# Mutations in a nanobody directed at a carboxylesterase

The target is a carboxylesterase from Actinomycetota.

Target sequence: MARVLCLHGLGGTGATMQPLADALSAIGHDVGAPSLPGHGSQPEDLIGIAWDDWLDSTHSFEPDVVVGQSMGAMLGLAMAAERRCRAAVAINPVATDPDAVEALEWRLSRGHEWLELGPSTVDEVAYARLPLAAVLAMHRGIATVVLTDVRVPVLIVTSANDEVVDPAGSAAVAAALGASVQRVTLHLGGHVATLDADRDTLIAAVIEFVADQV

Starting nanobody, numbered sequentially along the chain: QVQLVESGGGSVQAGGSLRLSCAASGNVFYTLVMGWFRQAPGKEREGVAALRLSKDTAYYADSVKGRFTVSLDNAKNTVYLQMNSLKPEDTALYYCAASSKRLDSGYLVPENYKYWGQGTQVTVSA

All structures here are modeled, and the effects on binding are predictions that no experiment has tested.

## Val28Trp/Thr31Leu/Ser105Asp

With Val28Trp/Thr31Leu/Ser105Asp, the nanobody is more likely to bind, by the model, and this candidate becomes the incumbent on which further mutations are made. CDR1 positions 28 and 31 keep their backbone hydrogen bonds to target Arg107. The broad indole of Trp28 adds packing against target Arg107 and His112, and binder Asn74 gains a hydrogen bond to that histidine. Position 105 makes no stable contact before or after. The added packing plausibly helps, although no mutation is tested alone.

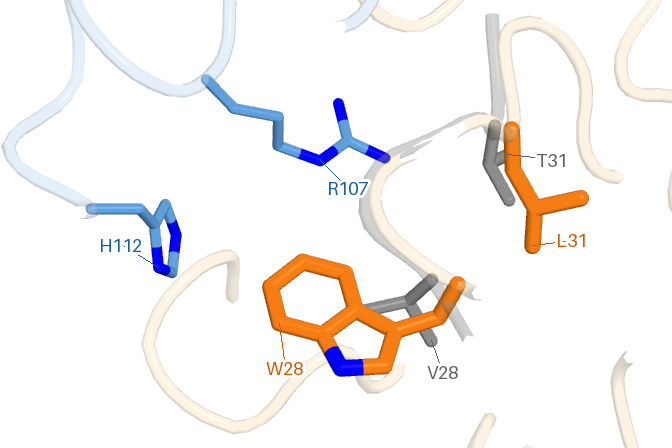
Val28Trp/Thr31Leu beside target Arg107 and His112, with old side chains gray, new ones orange and target residues blue. In every panel, a dashed line is a polar contact in that particular model; the text counts only contacts that most of the models share.

## Tyr30His/Arg52His

The model finds Tyr30His/Arg52His far less likely to bind than the incumbent. Binder Tyr30 rests against target Ala100 and His139 and hydrogen-bonds to the latter, whereas the shorter histidine only grazes target Ala103. In CDR2, His52 gives up the arginine's salt bridge to target Glu102. Either loss could contribute.

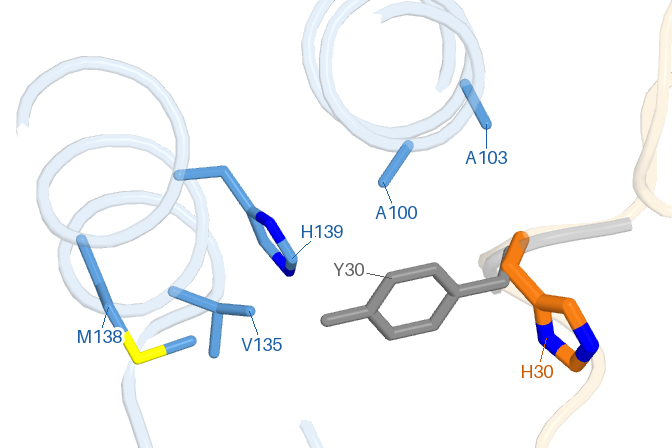
Tyr30His with target Ala100, Ala103 and His139.

## Trp28Phe/Leu31Trp

Trp28Phe/Leu31Trp makes predicted binding much less likely. Both backbone hydrogen bonds to target Arg107 survive, but the smaller ring of Phe28 loses its packing on that arginine and retains only target His112. Trp31 adds bulk without a new contact. These modest changes do not fully explain so large a decline.

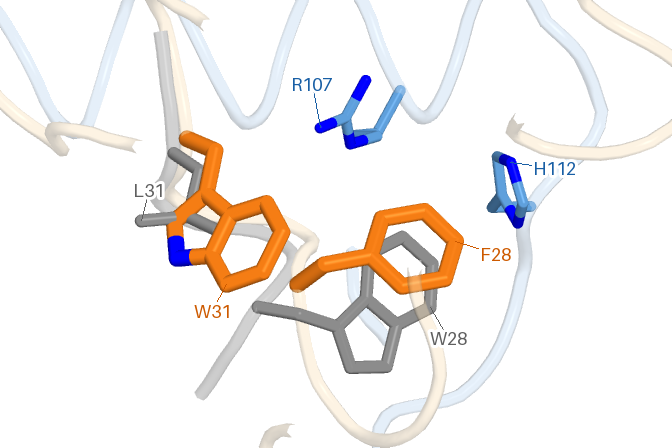
Trp28Phe/Leu31Trp beside target Arg107 and His112.

## Gly26Trp/Leu32Phe/Ser100Gln

The candidate Gly26Trp/Leu32Phe/Ser100Gln is far less likely to bind, by the model. In the incumbent, Leu32 lies against target Asp99, Glu102 and Ala103, binder Ser100 brushes the same aspartate, and Gly26 has no lasting contact. All three replacements are larger, so crowding is conceivable, but the candidate cannot be placed reliably on the target and the cause stays open.

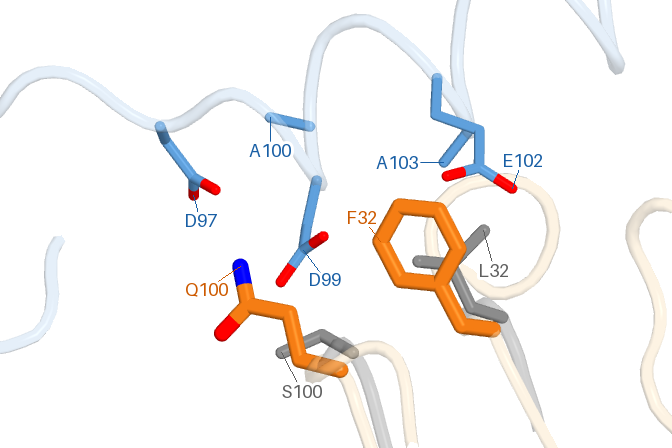
Leu32Phe/Ser100Gln laid onto the incumbent's pose, near target Asp99, Glu102 and Ala103.

## Gly26Met/Leu31Tyr

For Gly26Met/Leu31Tyr, modeled binding is much less likely. No dependable pose emerges, so the fate of the bond from the backbone of binder position 31 to target Arg107 is unknown. Both replacing Gly26 and placing an aromatic ring at 31 recur from earlier setbacks. The loop may need glycine's conformational freedom, a smaller residue at 31, or both.

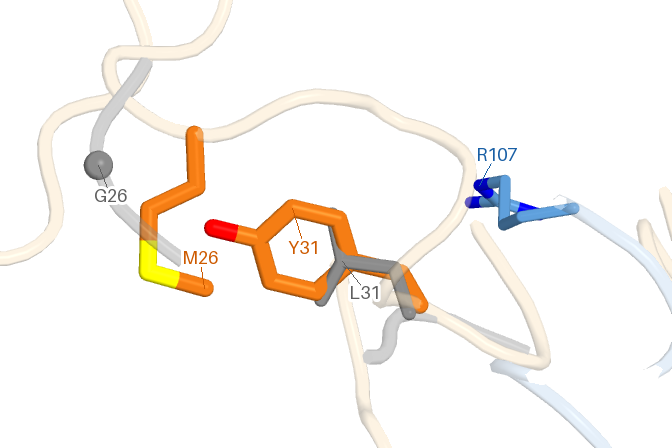
Gly26Met/Leu31Tyr superimposed on the incumbent's pose, with target Arg107.

## Trp28Ile/Arg52Ser

Trp28Ile/Arg52Ser is predicted to be about as likely to bind as the incumbent, which stays. Ile28 keeps the backbone bond to target Arg107 but loses the indole's packing, and Ser52 gives up the salt bridge to target Glu102. Unless the mutations offset each other, neither contact seems essential. This points to Tyr30His as the likelier cause of the Tyr30His/Arg52His decline.

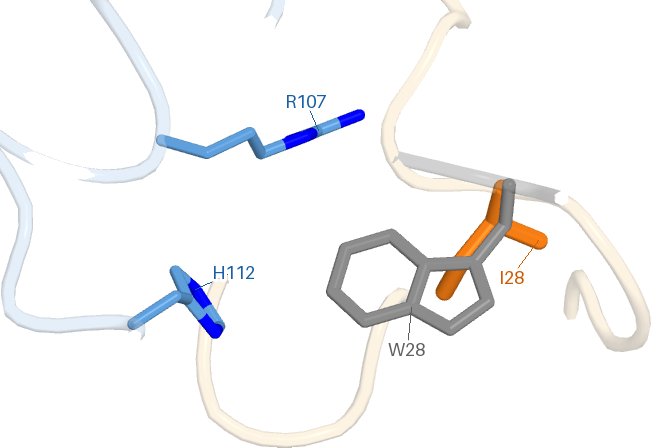
Trp28Ile next to target Arg107 and His112.

## Phe29Trp/Leu53Glu/Ser54Gly

By the model, Phe29Trp/Leu53Glu/Ser54Gly is far less likely to bind. The incumbent's Phe29 sits in a hydrophobic patch of target Leu104, Leu115 and Leu132. Binder Leu53 and Ser54 lean on target Trp106, and the serine hydrogen-bonds to target Glu102. An oversized ring, a charge against the target's indole or the missing serine could each interfere, but the candidate's placement is too uncertain to tell.

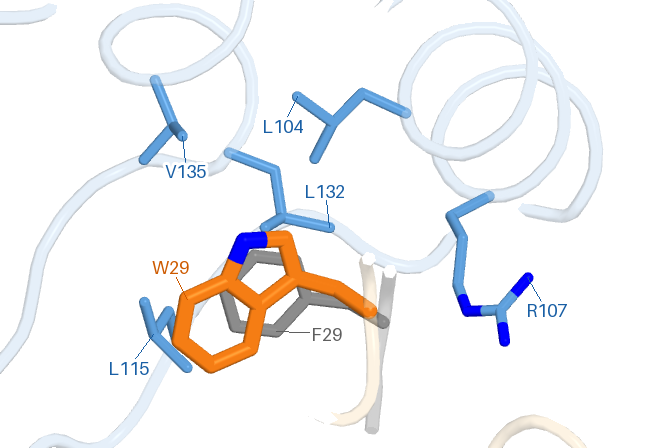
Phe29Trp among target Leu104, Leu115 and Leu132.

## Phe29Ile/Leu31Gln/Ser100Val

Phe29Ile/Leu31Gln/Ser100Val leaves the predicted likelihood of binding about the same and is not carried forward. Ile29 reaches the same target leucines as phenylalanine, suggesting that this patch needs hydrophobic surface more than an aromatic ring. Gln31 preserves the backbone bond to target Arg107, and binder Val100, like the serine before it, only skims target Asp99.

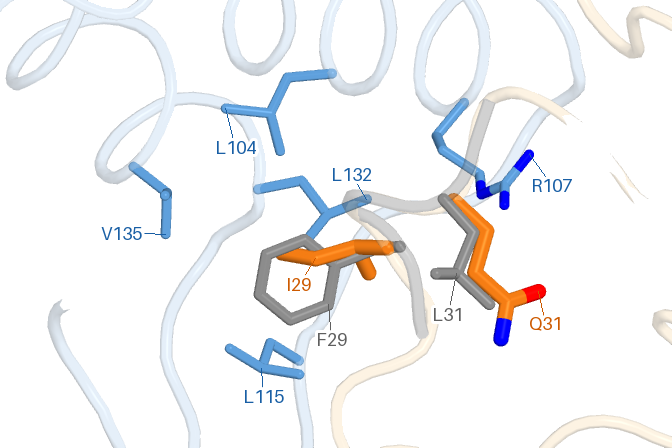
Phe29Ile/Leu31Gln with target Leu104, Arg107, Leu115 and Leu132.

## Tyr30Asp/Leu53Tyr

With Tyr30Asp/Leu53Tyr, the nanobody is much less likely to bind in the model. Asp30 loses the tyrosine's contacts with target Ala100 and His139 and scarcely reaches target Ala103. Tyr53, meanwhile, keeps leucine's contact with target Trp106 and extends to Arg107. Since the lost contacts are at position 30, the short, charged aspartate is the more probable cause.

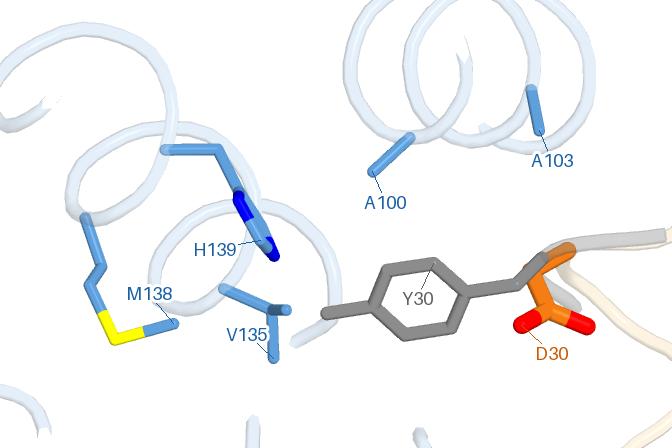
Tyr30Asp near target Ala100, Ala103 and His139.

## Leu53Phe/Val109Lys

Leu53Phe/Val109Lys is more likely to bind, by the model, and becomes the incumbent. Where leucine touches only target Trp106, Phe53 spans Trp106 and Arg107 and hydrogen-bonds to the tryptophan through its own backbone. The backbone of binder Phe29 also gains a bond to target Arg107. CDR3 position 109 has no stable contact in either form, so the new ring is the more visible explanation, though its effect is not isolated.

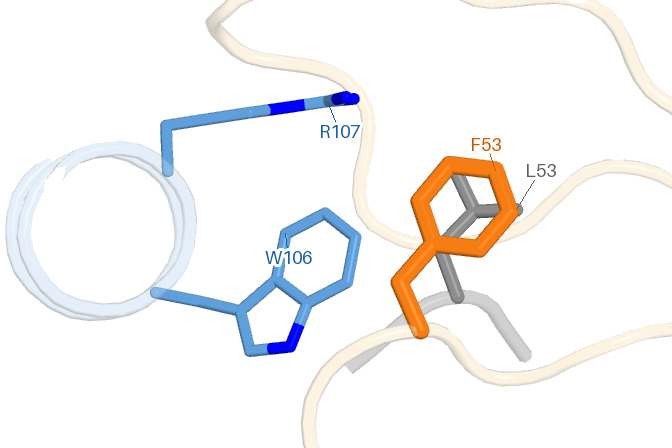
Leu53Phe beside target Trp106 and Arg107.

## Phe29Tyr/Tyr30Trp/Leu32Gln

The model rates Phe29Tyr/Tyr30Trp/Leu32Gln far less likely to bind than the new incumbent. Tyr29 and Gln32 form hydrogen bonds to the target backbone at Trp114 and Asp99, respectively. However, positions 29 and 30 both leave target Leu104, Trp30 loses target His139, and the packing of Leu32 disappears. Binder Lys114 also loses its salt bridge to target Asp166. The new polar bonds apparently cannot compensate for these losses.

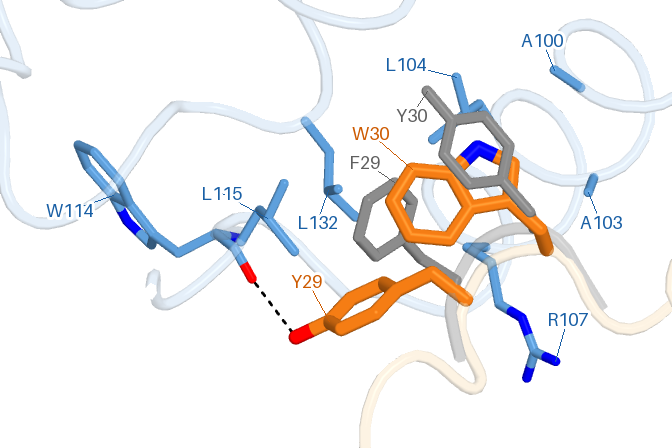
Phe29Tyr/Tyr30Trp with target Ala100, Leu104, Trp114, Leu115 and Leu132.

## Ser54Pro/Arg102Lys

Predicted binding is less likely with Ser54Pro/Arg102Lys. Proline lacks the hydroxyl with which serine can bond to target Glu102, and here it also leaves target Trp106. In CDR3, binder Arg102 forms salt bridges with target Asp99 and Glu102, whereas lysine bridges only the glutamate and meets the aspartate through its backbone. Binder Arg52 loses its own bridge to Glu102. This thinner polar network may account for the decline.

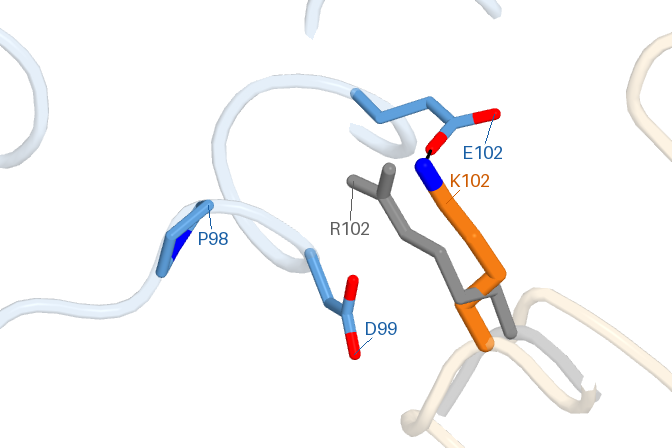
Binder Arg102Lys with target Pro98, Asp99 and Glu102.

## Phe29Tyr/Phe53Val/Ser54Ile

Phe29Tyr/Phe53Val/Ser54Ile yields a candidate much less likely to bind, by the model. Tyr29 still meets the target's leucine patch but loses its backbone bond to target Arg107. The smaller Val53 keeps only its packing on target Trp106. Ile54 cannot reproduce serine's hydrogen bond to target Glu102, and the salt bridge from binder Arg52 lapses. The losses are too dispersed to assign to one mutation.

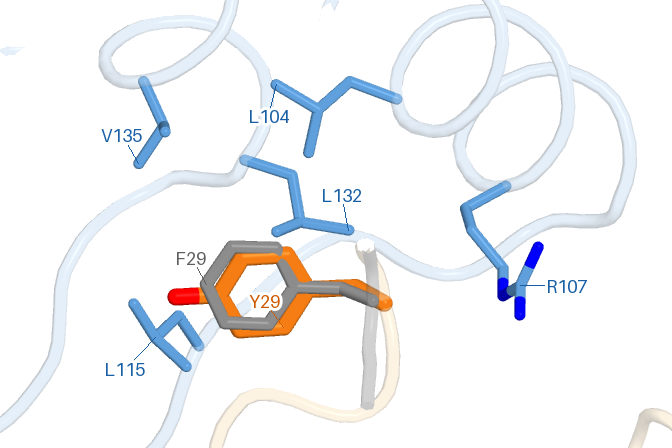
Phe29Tyr with target Leu104, Arg107, Leu115 and Leu132.

## Val33Ala/Ser54Pro

According to the model, Val33Ala/Ser54Pro is less likely to bind. Position 33 has no persistent target contact before or after. Pro54 lies against target Glu102 and Trp106 and gains a backbone bond to the latter, while binder Phe29 and Phe53 lose their backbone bonds to the target. Once more, proline coincides with the loss of both the serine's hydrogen bond and binder Arg52's salt bridge to Glu102, suggesting that positions 52 and 54 are coupled.

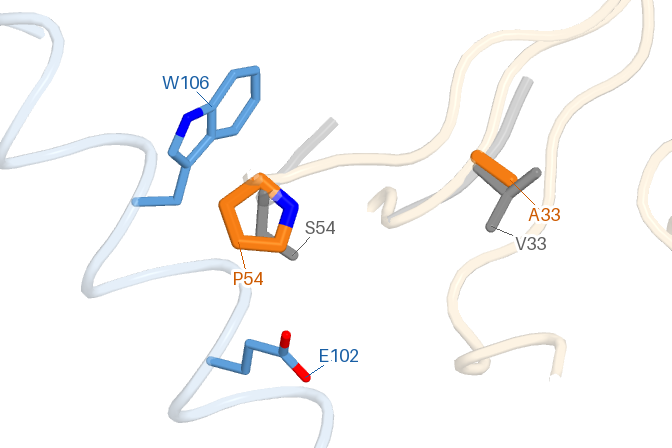
Val33Ala/Ser54Pro with target Glu102 and Trp106.

## Arg52Asn/Ser54Pro/Arg102Lys

Arg52Asn/Ser54Pro/Arg102Lys is more likely to bind in the model and takes over as incumbent. Asn52 gives up the salt bridge to target Glu102, Pro54 rests only on target Trp106, and binder Lys102 again engages target Asp99 and Glu102. Binder Gln1 gains contact with target Val164, while Phe29 and Phe53 lose their hold on target Arg107.

This candidate differs from the unfavorable Ser54Pro/Arg102Lys only by Arg52Asn, so that mutation makes the difference in this setting. The contacts do not show why. One inference is that a long, charged arginine deprived of its salt bridge is a burden that a small neutral residue removes.

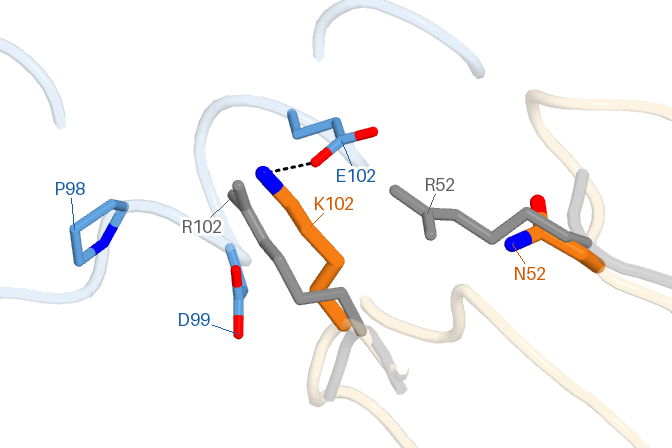
Binder Arg52Asn/Arg102Lys with target Pro98, Asp99 and Glu102.

## Trp28Asn/Lys101Val

After Trp28Asn/Lys101Val, the nanobody is predicted to be far less likely to bind, and its position on the target is unresolved. Asparagine lacks the broad face that Trp28 offers target Arg107 and His112. Valine removes a positive charge lying just within reach of target Asp97 and Asp99. Given the earlier tolerance of Ile28, lost hydrophobicity or lost charge is a likelier cause than a strict need for tryptophan.

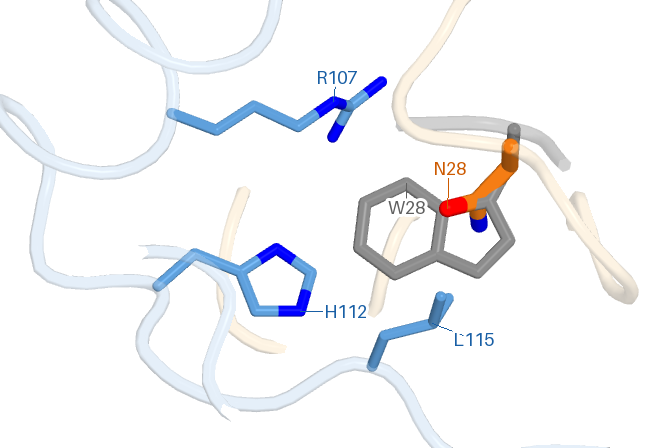
Trp28Asn near target Arg107, His112 and Leu115.

## Leu32Phe/Ser100Gly/Lys102Ser

Leu32Phe/Ser100Gly/Lys102Ser is much less likely to bind, by the model. Phe32 retains target Glu102 and Ala103 but loses Asp99, which binder position 100 still only grazes. Binder Ser102 trades lysine's salt bridge to Glu102 for a hydrogen bond and drops the backbone bond to Asp99. New contacts elsewhere, including binder Trp28 against target Leu115, seem not to offset the looser fit to this acidic stretch.

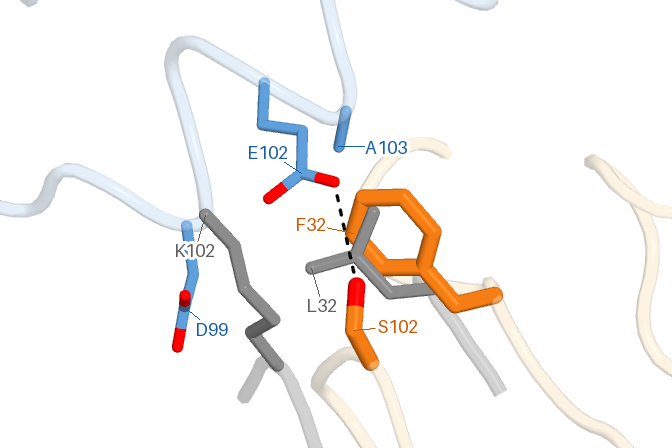
Leu32Phe/Lys102Ser with target Asp99, Glu102 and Ala103.

## The resulting design and what the target favors

The best design overall carries Val28Trp/Thr31Leu/Ser105Asp, Leu53Phe/Val109Lys and Arg52Asn/Ser54Pro/Arg102Lys. By the model, it is far more likely to bind than the starting nanobody, and its interface is predicted with confidence.

Final sequence: QVQLVESGGGSVQAGGSLRLSCAASGNWFYLLVMGWFRQAPGKEREGVAALNFPKDTAYYADSVKGRFTVSLDNAKNTVYLQMNSLKPEDTALYYCAASSKKLDDGYLKPENYKYWGQGTQVTVSA

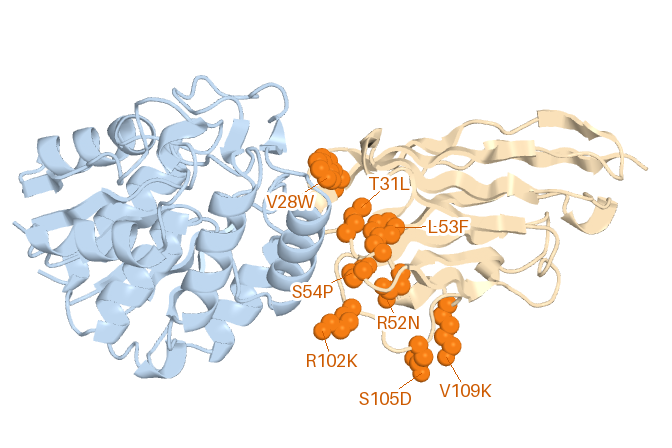
The final complex, with the target pale blue, the binder pale orange and side chains that differ from the start as orange spheres.

The predictions favor an interface built on a largely hydrophobic CDR1. Position 29 suits phenylalanine, or apparently isoleucine, against target Leu104, Leu115 and Leu132. Tyrosine at 30 combines packing with a hydrogen bond to target His139, and leucine at 32 fits the target helix at Asp99, Glu102 and Ala103. Positions 28 and 31 hold target Arg107 through their backbones, with a hydrophobic side chain favored at 28 and a nonaromatic one at 31.

Target Trp106 is best covered by binder Phe53, Pro54 and framework Leu72, although proline is favored only in the candidate that also has Asn52. A positive side chain at binder position 102 complements target Glu102, as binder Lys114 does target Asp166. Binder Asn74 supplies hydrogen bonds to target Arg107 and His112, while Gln1 and Asn27 engage the target loop from Asp162 to Val164.

The predictions disfavor candidates that replace binder Gly26, Tyr30 or Leu32, enlarge Phe29, put an aromatic ring at 31, or remove the positive charge at 101 or 102. Each of these changes appears only alongside other mutations, so the individual cautions remain inferences.